An aspartate, with a tyrosine just before it in the chain and a phenylalanine just after, gives this target's binding site its most distinctive feature: negative charge on a strand rich in aromatic rings. Around it lie more tyrosines, a few lysines and a cluster of arginines. The target is a DUF4279 domain-containing protein from Gammaproteobacteria, and the sequence shown may be only one domain of it. The binder is a small protein of three helices.

Every structure and verdict below is computed; no experiment stands behind any of them.

Target sequence: MASPPLTTREYAYFKVFGEGSCEPVTSILNIKPSQCWSEGDLDSRRNKPRRSMFWALESGLDDREPIENHISKLLGALEAKSNELAKLKDKYKILIQCVGYFPASEHGLHLPASTLNTLAKLKLAIDYDFYFVSDYEHELD

Starting binder: MRRLSKRERRRVDEILDRLLRGPDPSDERKIPNAAENLVYRNGFDDDEDDELIDVLFELYDRRVYNQ

The two are predicted to dock like this:
């Protein structure tokens, strides 16, 4: 049986990171995270303490959806939280993390002006981790 | 049992360098994502994905946590 063909996979999540406990983030936002840990929690996979706090909300969309849709979904959950986000910045760092796996040597990204305006209003940065097939194609044995 | 090829080590070094220069060098969720892509591109089993994740975390710890 042949391996399944490579397909584009992309997603985004909102994250809060820094020092201390993750519990205050849930309380301030009144949003249940998709994943979180506090600084010093045991990472059972590595059997080591977590070096920092991490709190993340995933969009919930399939990773076949374009990143634009993931961002829009996350902004829908956050747009009424401007004051809460500002409060979080007193102690933590916040951003939207985007991740993409692209089976081609190129991929475009489109963000509508309304999305850019909402990001600016909420003062949210975006970070991108994109992985393209051309990064690996000459490394097959 | 698996050791990294020269090409795999170069990709690992590039990933770790990017993490160290990014806005959140502590974001350990990026390590499994990068390992998944390496395995997916090569068509290996999930077993090799776990081995690559472990190697990536070891190298990450050496660069970020200790030195």
């Amino acid at each position: 049986m042949a391996s399944p063909p490579l397909t584009t996979r992309e997603y985004a999540y909102f994250k809060v990171f820094g020092e201390g406990s993750c519990e205050p983030v849930t309380s301030i936002l009144n949003i249940k995270p998709s994943q979180c840990w506090s600084e010093g929690d045991l990472d059972s996979r590595r059997n080591k303490p977590r070096r920092s706090m991490f709190w993340a909300l995933e969009s919930g969309l399939d990773d076949r959806e374009p990143i634009e849709n993931h961002i829009s979904k996350l902004l829908g959950a956050l747009e009424a939280k401007s004051n809460e986000l500002a409060k979080l910045k007193d102690k933590y760092k916040i951003l939207i993390q985007c991740v993409g796996y692209f089976p081609a040597s190129e991929h475009g990204l489109h963000l509508p002006a309304s999305t850019l305006n909402t990001l600016a209003k909420l003062k949210l940065a975006i970070d991108y981790d994109f992985y393209f097939v051309s990064d690996y194609e000459h490394e097959l044995d | 049992m698996r050791r990294l090829s020269k090409r795999e080590r170069r990709r690992v070094d590039e990933i770790l360098d990017r993490l160290l220069r990014g806005p959140d060098p502590s974001d350990e969720r990026k390590i499994p994502n990068a390992a998944e892509n390496l395995v997916y591109r090569n068509g290996f089993d999930d077993d090799e994905d776990d081995e690559l994740i472990d190697v990536l975390f070891e190298l990450y710890d050496r660069r970020v946590y200790n030195q």

That aspartate is the target's Asp129. In the starting model, the binder reaches it with Arg18 on helix 1 and Lys30 on helix 2. Each variant below is compared with the best design so far, which at first is the starting binder.

Does combining D27V with E28A make this binder a better binder?

Prediction: no, a worse one. Asp27, in the loop before helix 2, pairs with the target's Lys15, and Glu28, at the start of that helix, pairs with the target's Arg46 and Arg50. The variant's pose is too uncertain to show what replaces these contacts. Valine and alanine carry no charge, so lost attraction probably contributes, though the two substitutions can't be separated. The starting binder stays the best design so far.

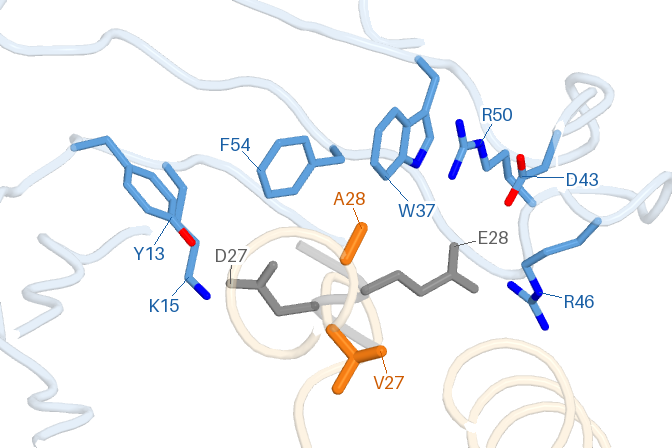
Close-up of D27V and E28A laid onto the earlier design's pose, with old side chains in gray, new ones in orange, and the target's Tyr13, Lys15, Trp37, Asp43, Arg46, Arg50 and Phe54 in blue. Dashes in these pictures mark polar contacts in a single prediction; a bond that most other predictions lack is treated as absent in the text.

Is I53V plus V64L something I'd regret ordering, binding-wise?

Prediction: not really; binding is expected to be about unchanged. Both positions are on helix 3, where Ile53 rests against the target's Arg45 and Val64 against its Arg51. The new contacts can't be read with confidence. Each substitution swaps one nonpolar side chain for another of similar size, which may be why little changes. Neither is carried forward.

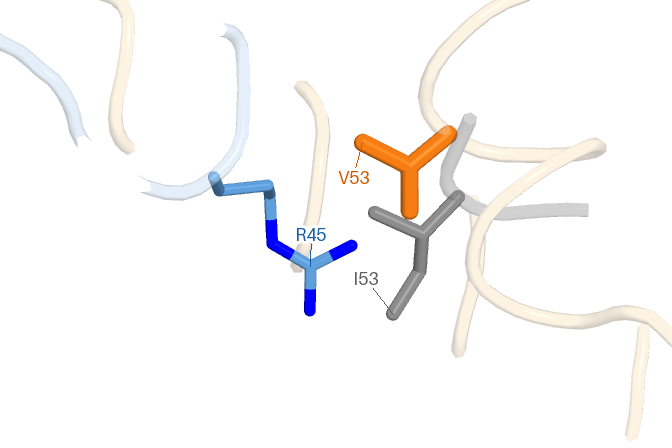
Close-up of I53V, with the target's Arg45.

Tell me whether K30E, together with I53L, affects how the binder binds the target.

Prediction: it seems to, and binding weakens. Lys30, on helix 2, forms salt bridges with the target's Asp127 and Asp129 and a hydrogen bond with its Gln97. Ile53 again starts out against the target's Arg45. No reliable pose shows the new contacts, but a glutamate at 30 would bring negative charge towards two aspartates, so repulsion is a likely cause. I53L may also play a part. The best design so far is kept.

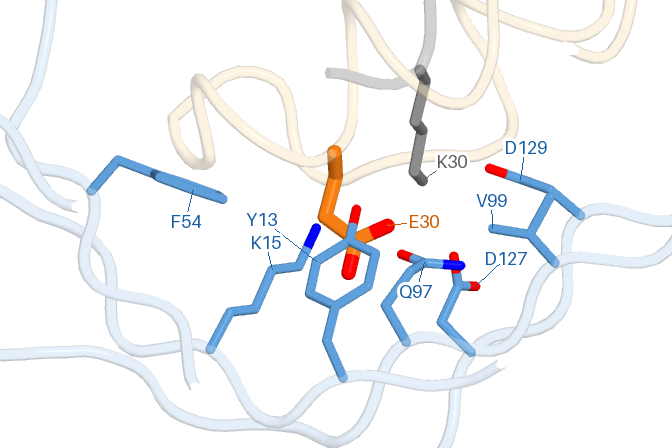
Close-up of K30E laid onto the earlier design's pose, with the target's Tyr13, Lys15, Phe54, Gln97, Val99, Asp127 and Asp129.

If the binder carried E28A, N33Q and V64E, would its binding to the target get stronger?

Prediction: no, it would weaken instead. Glu28 gives up its charge opposite the target's Arg46 and Arg50. Asn33, in the middle of helix 2, hydrogen-bonds to the target's Tyr11, while its backbone bonds to Tyr101. Val64 sits against the target's Arg51. The new pose is unclear. Glutamine is polar like asparagine but longer, so it may fit less well; which of the three matters most is unknown. None is kept.

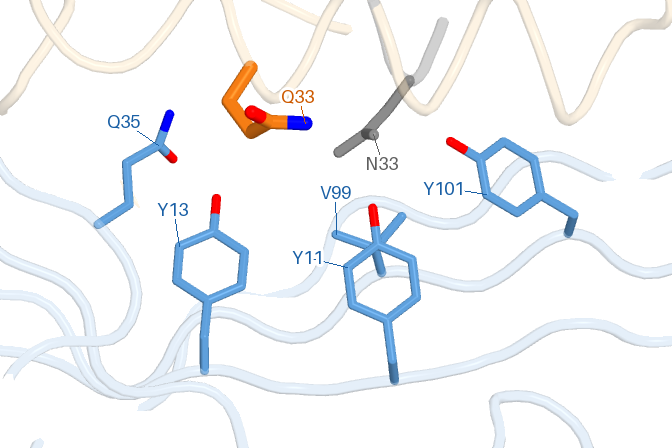
Close-up of N33Q laid onto the earlier design's pose, with the target's Tyr11, Tyr13, Gln35, Val99 and Tyr101.

Does D27A with Y65D make this binder a better binder?

Prediction: no, it's no different. Ala27 loses the loop's salt bridge to the target's Lys15 and makes no lasting contact of its own. On helix 3, Tyr65 lies against the target's Arg51, and Asp65 forms a salt bridge with that same arginine. One gain in charge pairing may offset the other loss, though this is only an inference. The best design so far is unchanged.

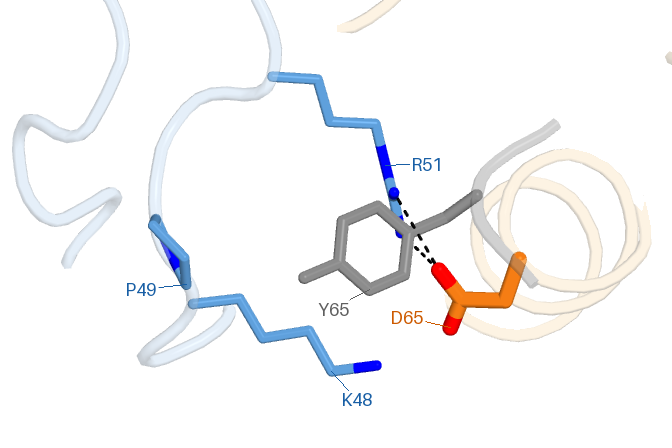
Close-up of Y65D, with the target's Lys48, Pro49 and Arg51.

Is I53V plus D54M something I'd regret ordering, binding-wise?

Prediction: not really; binding is expected to stay about the same. Val53 keeps the contact Ile53 had with the target's Arg45. Next to it on helix 3, Asp54 has a salt bridge to Arg45, whereas Met54 lies against both Arg45 and Arg46. Methionine's larger nonpolar surface may make up for the missing charge. Neither substitution moves forward.

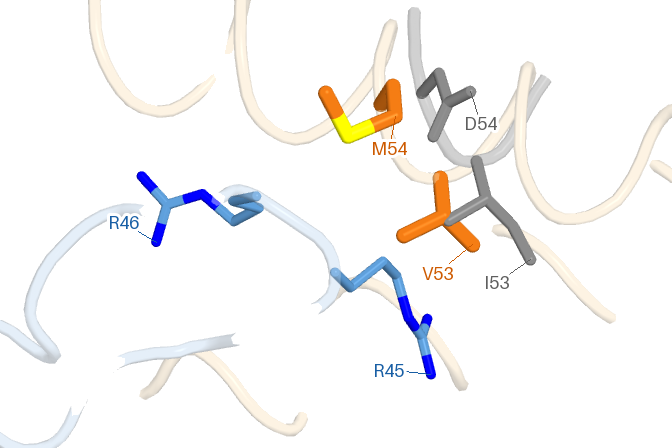
Close-up of I53V and D54M, with the target's Arg45 and Arg46.

Tell me whether E36A and D47R affect how the binder binds the target.

Prediction: they seem to, and binding improves. Glu36, on helix 2, has a salt bridge with the target's Arg9; Ala36 gives that up and rests against the target's Tyr101. Asp47, in the loop before helix 3, has no lasting contact, while Arg47 pairs with the target's Asp63. A small nonpolar side chain beside a tyrosine and a positive one beside an aspartate are both sensible matches, but the credit can't be divided. Both are carried forward in the new best design so far.

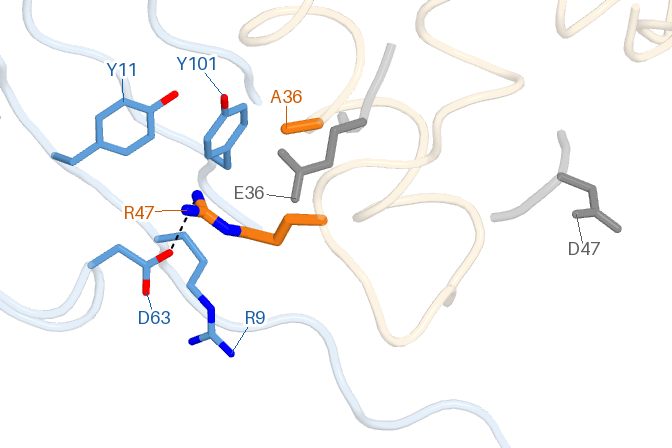
Close-up of E36A and D47R, with the target's Arg9, Tyr11, Asp63 and Tyr101.

If the binder carried G22R and R41Q, would its binding to the target get stronger?

Prediction: no, it would weaken instead. Gly22, in the loop after helix 1, touches nothing steadily; Arg22 forms salt bridges with the target's Asp127 and Asp129 and hydrogen-bonds to the backbone of Tyr128. On helix 2, Arg41 lies against the target's Val133, and Gln41 moves to Tyr101. Elsewhere, the binder's Asp24 loses a salt bridge to the target's Lys15. The contacts don't clearly explain the result, since Arg22 looks well matched on paper. Both substitutions are dropped.

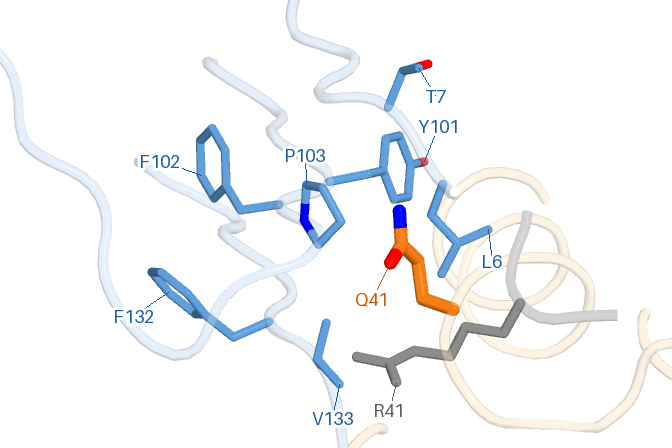
Close-up of R41Q, with the target's Leu6, Thr7, Tyr101, Phe102, Pro103, Phe132 and Val133.

Does the trio D27L, Y40H and Y60W make this binder a better binder?

Prediction: no, a worse one. Leu27 has none of Asp27's contacts with the target's Lys15, Phe17 and Phe54. Tyr40, on helix 2, touches the target's Leu6, Thr7 and Tyr101 and hydrogen-bonds to the backbone of Thr7; His40 only grazes Leu6. On helix 3, Trp60 still lies against the target's Arg51 but lacks Tyr60's hydrogen bond. The whole pose shifts, so no single cause stands out, though the smaller histidine probably fills Tyr40's place poorly. The best design so far remains.

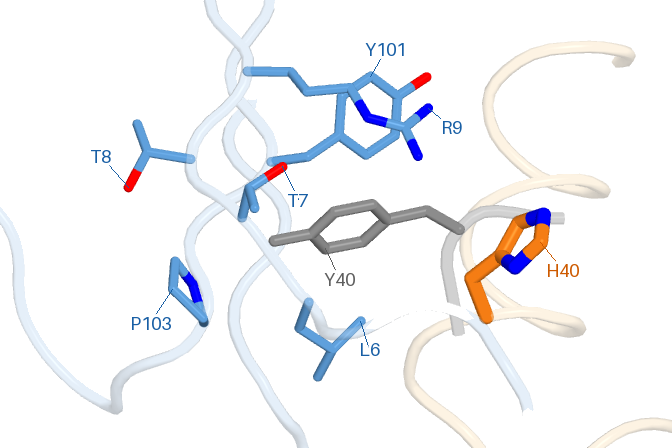
Close-up of Y40H, with the target's Leu6, Thr7, Thr8, Arg9, Tyr101 and Pro103.

Is the combination R11E, E28L and R41K something I'd regret ordering, binding-wise?

Prediction: probably; binding is expected to get worse. Arg11, on helix 1, makes only slight contact with the target's Phe132, and Arg41 lies against Val133. Glu28 has the most to lose: salt bridges with the target's Arg46 and Arg50. The new pose can't be trusted in detail, but leucine cannot answer those positive charges, which likely hurts. The other two substitutions may contribute. None is kept.

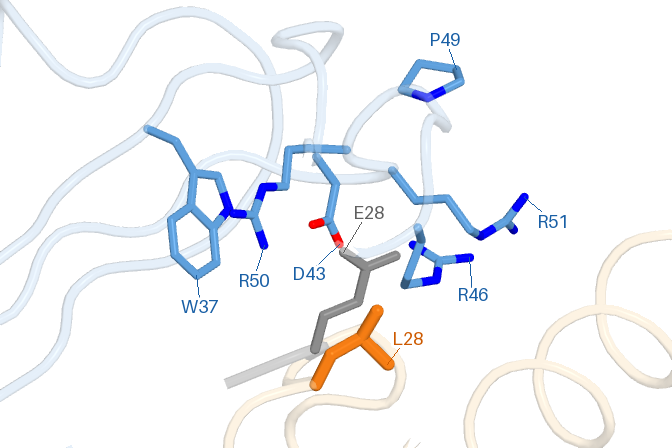
Close-up of E28L, with the target's Trp37, Asp43, Arg46, Pro49, Arg50 and Arg51.

Tell me whether S26K and N33E affect how the binder binds the target.

Prediction: they seem to, and binding weakens. In the loop, Lys26 keeps Ser26's backbone hydrogen bond to the target's Ser52 and trades contact with Arg51 for contact with Phe17. Glu33 keeps Asn33's hydrogen bonds to the target's Tyr11 and Tyr13, and the backbone bond to Tyr101. It also puts a negative charge near the target's Asp129, and that repulsion is a plausible cause. The best design so far is unchanged.

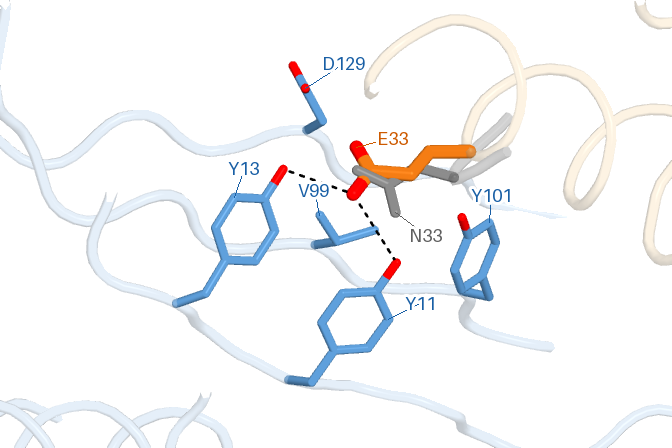
Close-up of N33E, with the target's Tyr11, Tyr13, Val99, Tyr101 and Asp129.

If the binder carried N37G and D54Q, would its binding to the target get stronger?

Prediction: yes, it would get stronger. Asn37, on helix 2, lies against the target's Tyr101 and Tyr131, while Gly37, with no side chain to offer, only brushes them. Asp54 has a salt bridge with the target's Arg45; Gln54 instead hydrogen-bonds to that residue's backbone. These contacts look like an even trade at best, so they don't really explain the gain. Both substitutions join the best design so far.

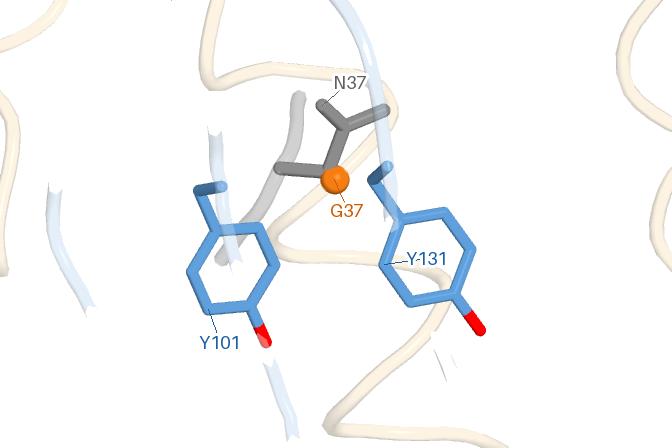
Close-up of N37G, with the target's Tyr101 and Tyr131.

Does L19Q with D24Y make this binder a better binder?

Prediction: no, a worse one. Leu19, on helix 1, lightly touches the target's Asp129 and Tyr131, and Gln19 loses even that. In the loop, Asp24 lies against the target's Phe17; Tyr24 covers Phe17, Lys93 and Leu95. More contact does not bring a better prediction here. Tyrosine removes a negative charge from a spot near a lysine, which may matter, and Arg18 also loses its salt bridge to the target's Asp129. Neither substitution is kept.

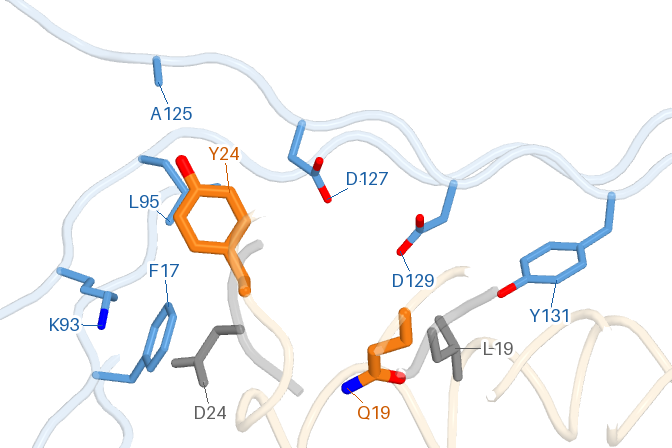
Close-up of L19Q and D24Y, with the target's Phe17, Lys93, Leu95, Ala125, Asp127, Asp129 and Tyr131.

Is the set S26K, P32D and R41Q something I'd regret ordering, binding-wise?

Prediction: no, it is expected to improve binding. Lys26 makes light contact with the target's Phe17 and Ser52, where Ser26 touched only Ser52. Pro32, near the start of helix 2, grazes the target's Arg45; Asp32 comes near Trp37, Arg45 and Arg50. Arg41 lies against the target's Tyr136, and Gln41 hydrogen-bonds to the backbone of Phe132. Negative charge near two arginines is a reasonable part of the explanation, but the three can't be told apart. All are carried forward.

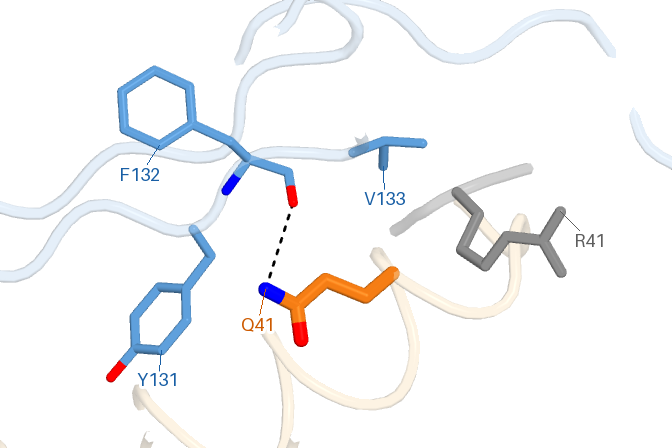
Close-up of R41Q, the old binder laid onto the new pose, with the target's Tyr131, Phe132 and Val133.

Tell me whether G22R and F57L affect how the binder binds the target.

Prediction: they seem to, and binding weakens. Arg22 again pairs with the target's Asp127 and Asp129 and bonds to the backbone of Tyr128. On helix 3, Leu57 keeps Phe57's contacts with the target's Arg45 and Arg46. Nearby, the binder's Pro23 loses its contact with Asp127, so the large new side chain may crowd its neighbor. F57L could also be at fault. Both are left out.

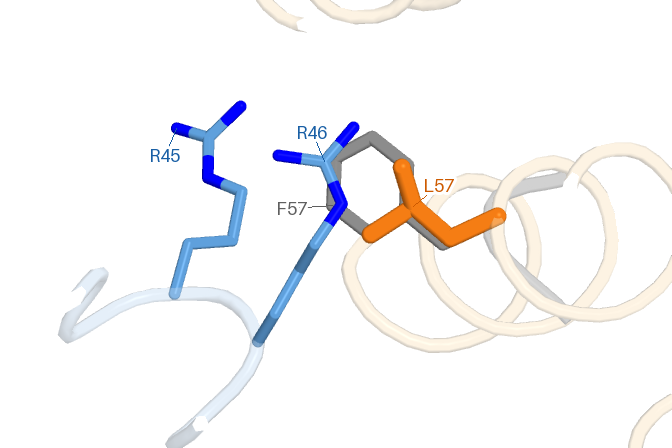
Close-up of F57L, with the target's Arg45 and Arg46.

If the binder carried G22R and N33E, would its binding to the target get stronger?

Prediction: no, it would weaken instead. Arg22 makes its salt bridges to the target's Asp127 and Asp129, but the binder's Asp24 loses its own to Lys93. Glu33 keeps the hydrogen bond to the target's Tyr13, loses the one to Tyr11, and sits close to Asp129. Like charges there probably count against it, though G22R may share the blame. The best design so far stands.

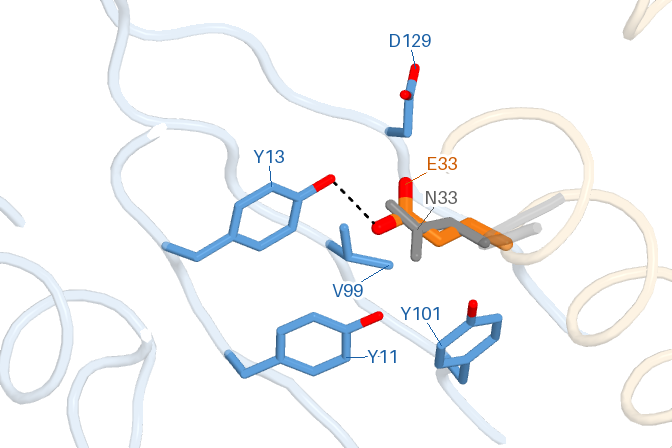
Close-up of N33E, with the target's Tyr11, Tyr13, Val99, Tyr101 and Asp129.

Does D24E with R29Y make this binder a better binder?

Prediction: no, a worse one. Glu24 keeps Asp24's salt bridge to the target's Lys15 but not the one to Lys93. Arg29, on helix 2, lies against the target's Tyr13, Trp37 and Phe54, hydrogen-bonds to Gln35 and pairs with Glu58. Tyr29 keeps the three aromatic contacts and loses both polar ones. An uncharged ring can't replace arginine's attraction to Glu58, a likely factor alongside D24E. Neither is kept.

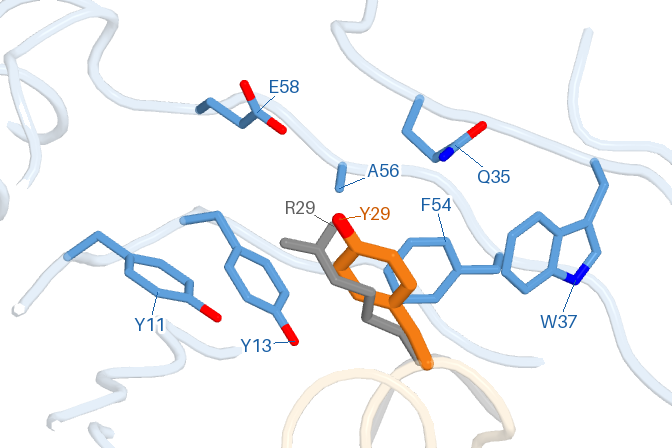
Close-up of R29Y, with the target's Tyr11, Tyr13, Gln35, Trp37, Phe54, Ala56 and Glu58.

Is F44P plus Y65E something I'd regret ordering, binding-wise?

Prediction: not really; binding is expected to be about unchanged. Phe44, in the loop after helix 2, barely meets the target's Leu6, and Pro44 doesn't meet it at all. Tyr65 lies against the target's Arg51, whereas Glu65 forms salt bridges with Lys48 and Arg51. The charge suits that patch, yet no net gain is predicted, and the contacts don't say why. The best design so far is unchanged.

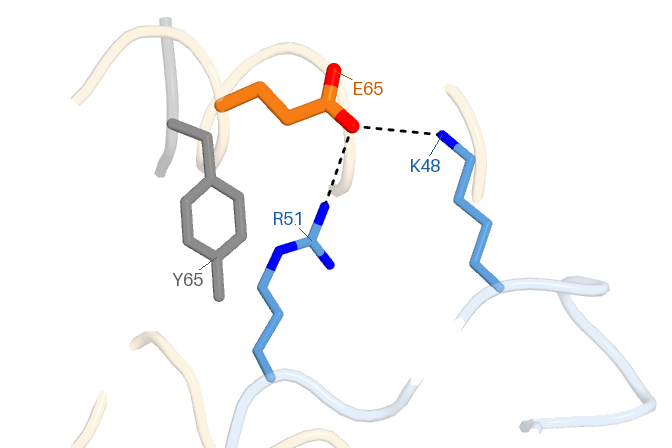
Close-up of Y65E, with the target's Lys48 and Arg51.

Tell me whether I15S and A34V affect how the binder binds the target.

Prediction: they seem to, and binding weakens. Ile15, on helix 1, and Ala34, on helix 2, both rest against the target's Tyr131. Ser15 and Val34 only skim it. Serine is smaller and more polar than isoleucine, so it probably offers the ring less, but A34V may matter as well. Both are dropped.

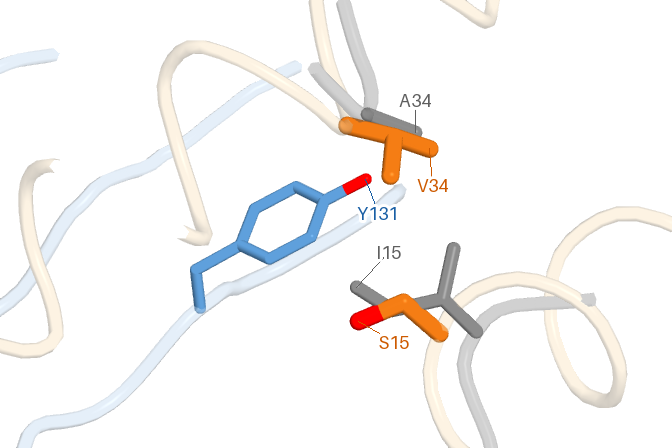
Close-up of I15S and A34V, with the target's Tyr131.

The overall best is therefore the design carrying E36A, D47R, N37G, D54Q, S26K, P32D and R41Q. It is predicted to be far better than the starting binder, with a confidently modelled interface.

Final binder: MRRLSKRERRRVDEILDRLLRGPDPKDERKIDNAAAGLVYQNGFDDREDDELIQVLFELYDRRVYNQ

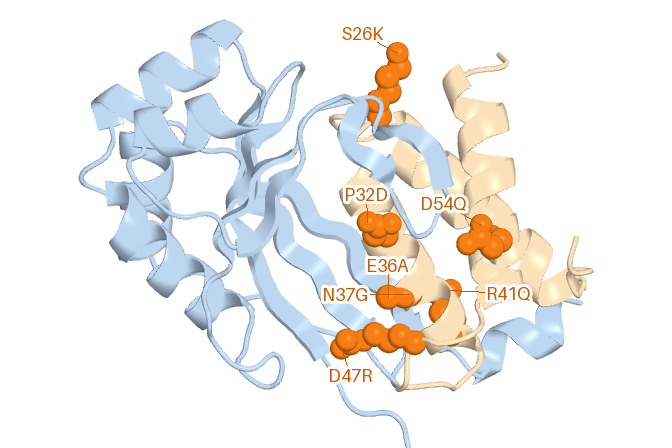
The whole final complex, with the target in pale blue, the binder in pale orange, and the side chains that differ from the start as orange spheres.

What does this target want from a binder? The predictions favor matching its charges while keeping close contact with its aromatic rings. Helix 2 carries much of the interface. Position 28 favors a negative side chain facing the target's Arg46 and Arg50; every uncharged replacement comes out worse, though always in company. Position 30 favors a positive one for Asp127 and Asp129, and position 29 an arginine, which can lie against aromatics and still pair with Glu58. Asparagine looks best at 33: a longer glutamine and a charged glutamate both appear in weaker variants. Tyrosine at 40 and small or nonpolar side chains at 15, 34 and 36 suit the tyrosine-rich surface.

In the loop, aspartate at 24 is favored near Lys15 and Lys93. Position 27 is less certain, since alanine there costs nothing overall in one pairing. Helix 3 is more forgiving: valine at 53 and acids at 65 leave the prediction about level, and glutamine at 54 belongs to an improved design.

The things to avoid are negative charge near Asp129, loss of negative charge facing the arginines, and, more tentatively, arginine at 22, which comes out worse in every pairing despite its attractive salt bridges. A new contact, even a well-matched one, does not guarantee a better prediction.